Our target is a subunit of the mitochondrial inner membrane import translocase from Cryptosporidium. The site we care about is helical, with hydrophobic side chains interspersed among polar and charged ones.

Here is the target sequence: MTKLEKEEDSTIKEVQTILKTAVTQIMNNEVRKVCFEQCFQSKKSHSPLNRFDHQCLSRCMDKMFHAHSIVEQATIEKVKDLGSSENVQNI

And here is our starting design, a minibinder of 65 residues: MFEEILKLAKKAKDVEEVLDVADEVAEDTIEELSKKGDDEETKRFAKLFLIFFFLGFLIVKTILS

Every structure and every change in binding that follows comes from computation, and none has been measured.

At the start, the binder's first helix reaches target Q16, K20, I76 and V79. Its second lies along target I70, A74 and K78, and its third sets four phenylalanines against a surface that includes target M27, M64 and H68. Each trial mutates the running best, which for now is this design.

We begin with L6T+V25W. In the binder's first helix, L6 rests on target Q16, and in the second, V25 sits against target A74 and K78. As a variant of the running best, L6T+V25W is predicted to be a weaker binder. The model cannot place it reliably. Tryptophan may be too bulky for the valine's space, though either mutation could be responsible.

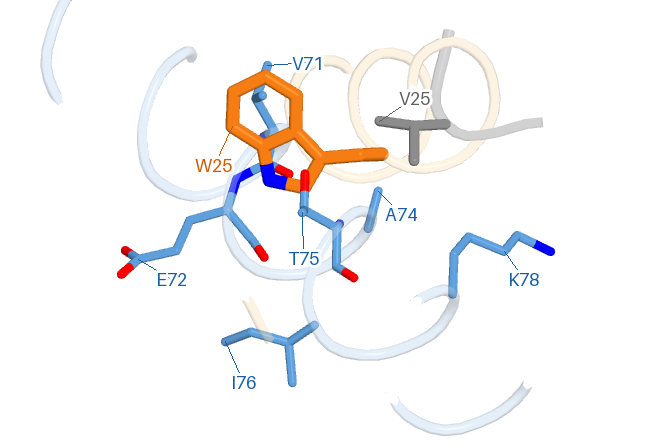
V25W laid onto the earlier design's pose near target A74 and K78, with the old side chain gray, the new one orange and target residues blue. Only one of the repeated predictions is pictured each time, with dashes for its possible hydrogen bonds; the text counts only contacts that most of the models share.

The next trial is L6D+R44L, replacing the same leucine on target Q16 and a third-helix arginine that leans on target V34. In terms of predicted binding, this makes the binder far inferior to the running best. No dependable pose emerges. Both mutations make the binder more negative, which might matter near the target's glutamates.

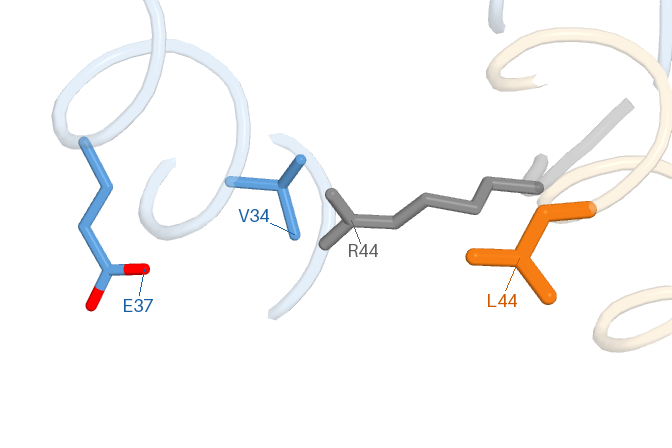
R44L beside target V34 and E37.

Now consider L8G+E32I. Binder L8, in the first helix, touches target V79, and binder E32, in the second, touches target I70. Relative to the running best, this variant is predicted to bind worse. Its placement is uncertain, but glycine removes a hydrophobic side chain and tends to loosen a helix, so that is one plausible cost.

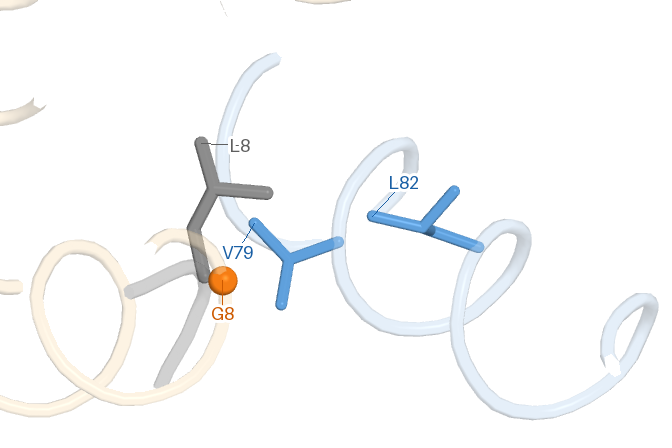
L8G beside target V79 and L82.

In F2L+A12W, the first-helix phenylalanine lies against target K20, while the loop alanine only grazes target L82. The pair is expected to leave us with a weaker binder. Without a trustworthy pose, we cannot tell whether losing one ring or adding the other matters more.

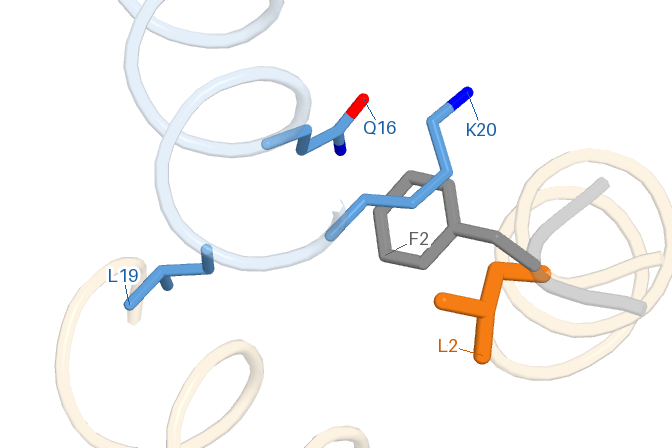
F2L with target Q16, L19 and K20.

Then comes D39E+G56S. Binder D39, in a loop, forms a salt bridge with target K63, and binder G56, in the third helix, just brushes target L19. The predicted outcome is a loss of affinity. The new contacts are unresolved. Glutamate keeps the charge, so if position 39 is responsible, side-chain length may be the issue.

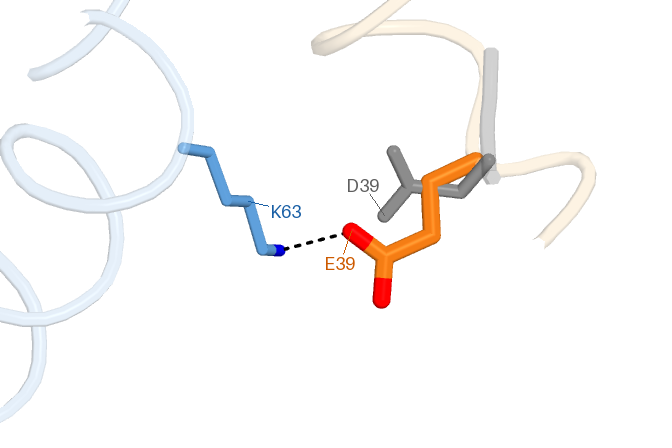
D39E next to target K63.

Still on the starting design, we try I51K+V60L, both in the third helix. I51 has no lasting contact with the target, and V60 hardly reaches target L19. This variant of the running best is predicted to be a stronger binder. Binder L60 now rests on target Q16 and L19, while K51 stays out of contact. Leucine's extra reach may close a gap, although the lysine could contribute indirectly. We keep both.

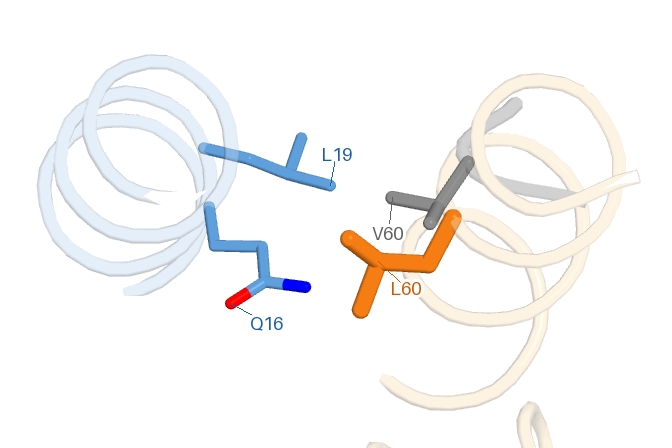
V60L with target Q16 and L19.

Next is E32K+F54K. Binder E32 lies on target I70, and F54, in the binder's third helix, skims target T75. For binding, the pair is expected to make the design superior to the running best. Binder K32 retains target I70, adds Q73 and forms a salt bridge with E77, while binder K54 makes no stable contact. A positive charge plausibly suits that acidic neighbour, though contacts also shift around the binder's first helix. Both mutations go forward.

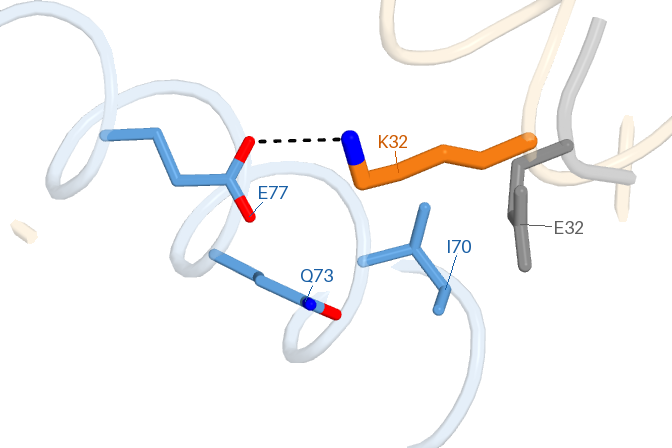
E32K with target I70, Q73 and E77.

What about L6F+K54S? At this point binder L6 only brushes target Q16, and binder K54 has no regular partner. Relative to the running best, the variant is computed to bind worse. The ring makes no more contact than leucine did, and the serine finds nothing to hold. Elsewhere, binder M1 loses target V71 while the second helix gains some packing, so the contacts offer no clear explanation.

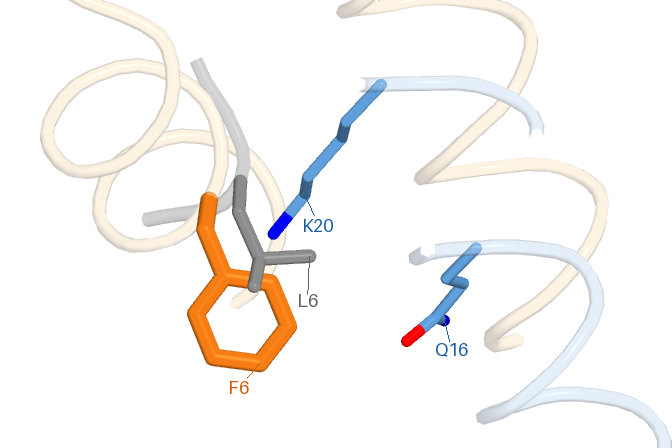
L6F near target Q16 and K20.

We turn to L19E+F45Y. The binder's own L19, in the second helix, is off the interface, whereas its F45 nestles among target V31, V34, C60, K63 and M64. These mutations are predicted to leave us with a stronger binder. Binder Y45 gives up target V31, keeps the rest and hydrogen-bonds to target Q38. Tyrosine may suit a hydrophobic patch with a polar rim, though binder E19, still out of contact, could also help. Both are retained.

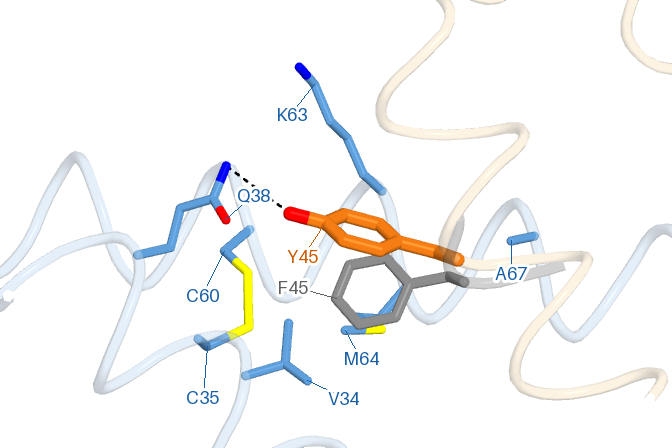
F45Y among target V34, Q38, C60, K63 and M64.

Now take D39H+F52L. Binder D39 holds its salt bridge to target K63, and F52, in the third helix, covers target I26, M27 and E30. The predicted outcome is a large loss of affinity. No reliable complex comes out of the model. Removing a charge pair and shrinking an aromatic contact could each be costly, and this trial cannot separate them.

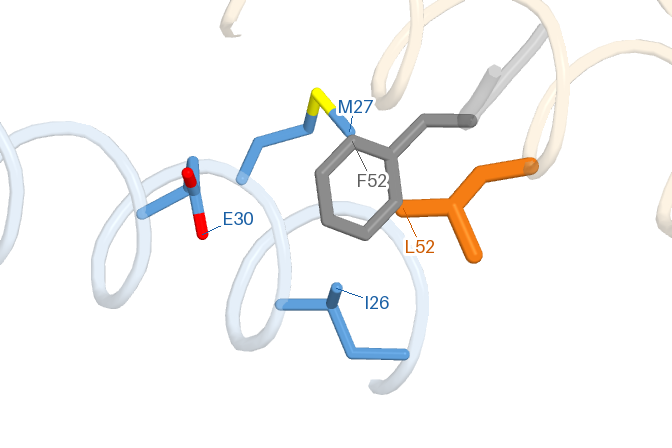
F52L against target I26, M27 and E30.

L8M+L60F replaces two binder leucines, L8 on target T75, K78 and V79, and L60 on target L19. As a variant of the running best, it is computed to be a much weaker binder. M8 keeps only target V79, F60 touches target Q16 and L19, and the binder's first two residues lose some packing. Methionine may fill the space less well, or the larger ring may nudge the helices apart.

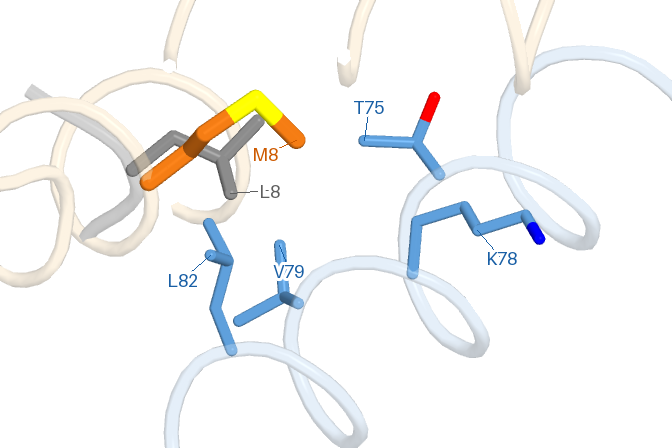
L8M with target T75, K78, V79 and L82.

Here is a single mutation, G56E, at a third-helix glycine that currently makes no persistent contact. In terms of modelled binding, it makes the binder superior to the running best. E56 lies against target L19 and V23, and binder M1 trades target H68 for T75. This time the credit belongs to one mutation. No salt bridge appears, so the benefit probably comes from glutamate's methylene groups covering hydrophobic surface, or from a steadier helix. The serine tried earlier would offer less of either. E56 stays.

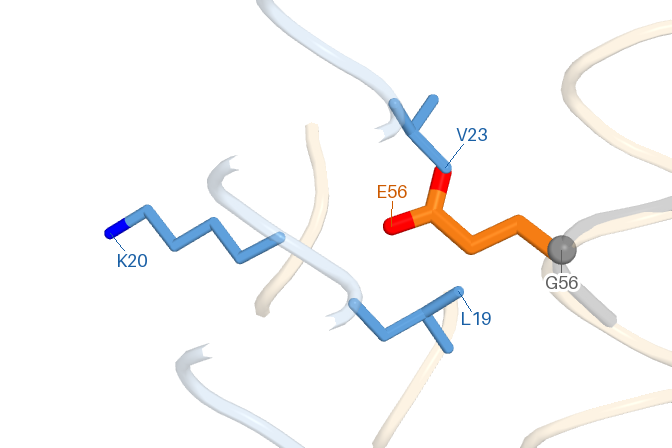
G56E with target L19, K20 and V23.

Next we have M1Q+K11Y. Binder M1 touches target V71, E72 and T75, and its backbone hydrogen-bonds to E72. Binder K11, in the first helix, bonds to the backbone of target V79 and rests on L82 and G83. Relative to the running best, the variant is expected to bind about the same. Q1 hydrogen-bonds to target T75, and Y11 loses the backbone bond but lies along target L82, G83 and E86. Gains and losses may cancel, and neither mutation is kept.

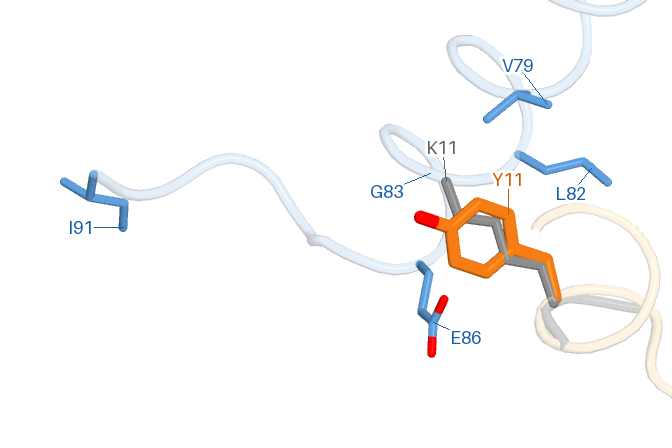
K11Y near target V79, L82, G83 and E86.

E3K+I5L changes two first-helix residues: E3 has no consistent target partner, and I5 just grazes target T75. The pair is predicted to leave the binder much weaker. Neither new side chain engages the target, yet binder L6 loses target Q16, and binder E41 loses a hydrogen bond to target Q38. The effect may be indirect, through a shift in how the binder sits.

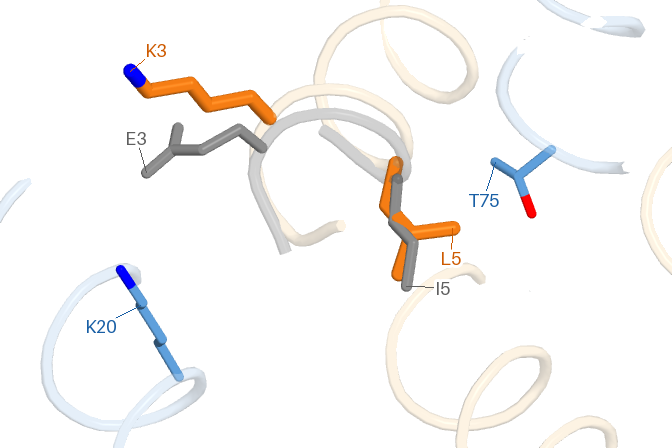
I5L and E3K with target K20 and T75.

L6Q+K36N+I59S puts one mutation in each binder helix. L6 rests on target Q16, K36 on target I70, and I59 on target L19. The predicted outcome is a gain of affinity. Q6 now hydrogen-bonds to target Q16, N36 lightly touches target H66, and S59 stays on target L19. Binder L60 also regains target Q16, while binder K32 loses target Q73. Pairing two glutamine amides is an attractive explanation, but it is not tested alone. All three are carried forward.

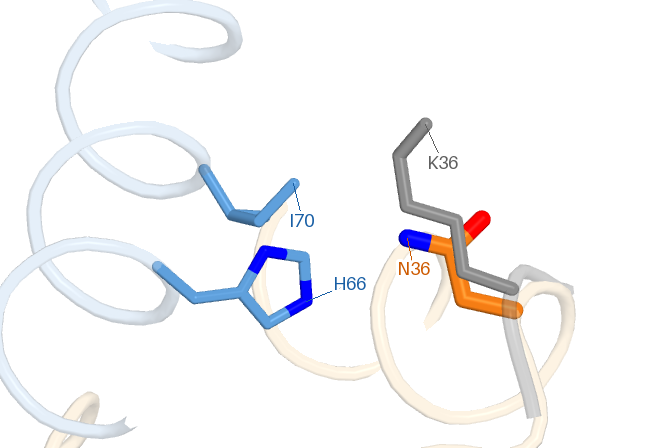
K36N near target H66 and I70.

Now E24Q+R44E+L48I. In the binder's second helix, E24 forms a salt bridge with target K78. In the third, R44 brushes target Q38 and L48 lies on target E30. This variant of the running best is modelled as an equally effective binder. Q24 holds target K78 through a hydrogen bond, I48 moves to target V34, and E44 has no stable partner. These look like roughly even exchanges, and we do not adopt them.

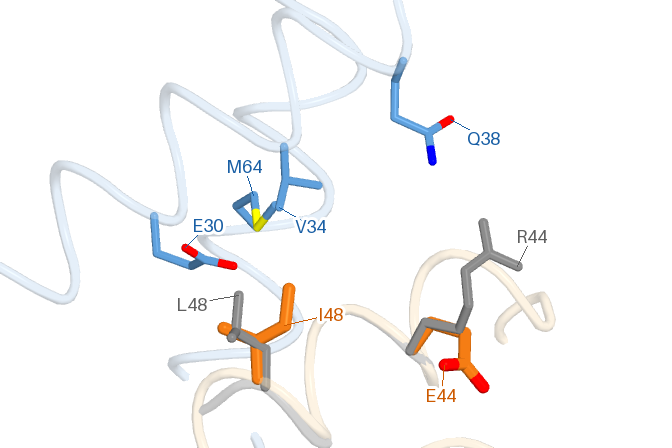
L48I and R44E with target E30, V34, Q38 and M64.

Consider Q6L+T42I+S59Q. Binder Q6 hydrogen-bonds to target Q16, while in the third helix T42 sits on target A67 and S59 on target L19. For binding, this is predicted to make the design far inferior to the running best. L6 touches target Q16 without the hydrogen bond, I42 spreads across target K63, H66 and A67, and Q59 remains on target L19. Binder E3 gains a salt bridge to target K20, but binder L60 loses target Q16. A looser hold on that glutamine, or crowding at position 42, may outweigh the added contacts.

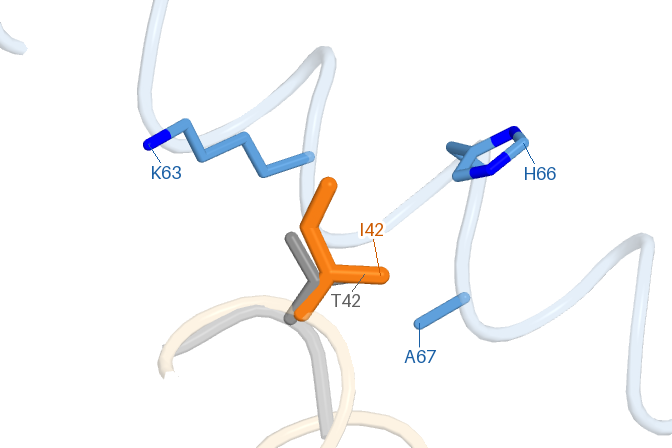
T42I against target K63, H66 and A67.

So the best design overall carries L6Q+L19E+E32K+K36N+F45Y+I51K+F54K+G56E+I59S+V60L. It is predicted to bind far better than the start, and its interface is modelled with confidence.

Here is its sequence: MFEEIQKLAKKAKDVEEVEDVADEVAEDTIEKLSKNGDDEETKRYAKLFLKFFKLEFLSLKTILS

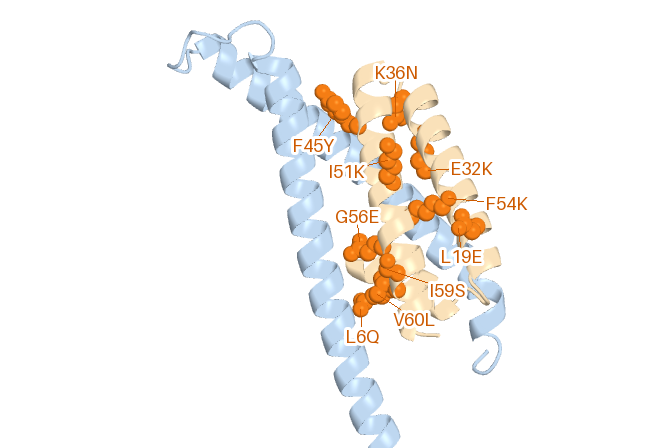
The whole final complex, with the target pale blue, the binder pale orange and the side chains that differ from the start as orange spheres.

What does this target want from a binder? The predictions favor an aromatic face on the third helix, with Y45, F49 and F52 covering the surface around target M27, V34 and M64. The tyrosine's hydrogen bond is absent from the final model, so its packing looks like the more durable feature. Further along, they favor side chains long enough to reach target L19 and V23: leucine at binder position 60, and glutamate at 56, the only gain traced to a single mutation. Binder L8 supplies another hydrophobic contact, on target K78 and V79.

Around that core, the predictions favor matched polar partners: binder K32 with target E77, binder D39 with target K63, and binder Q6 with target Q16. They disfavor variants that replace binder L8 or D39, shrink F2 or F52, or put large rings at 25 or 60, although each of those mutations came with another. And even binder positions with little target contact, such as 3 and 5, deserve care, because changing them together sharply weakens predicted binding.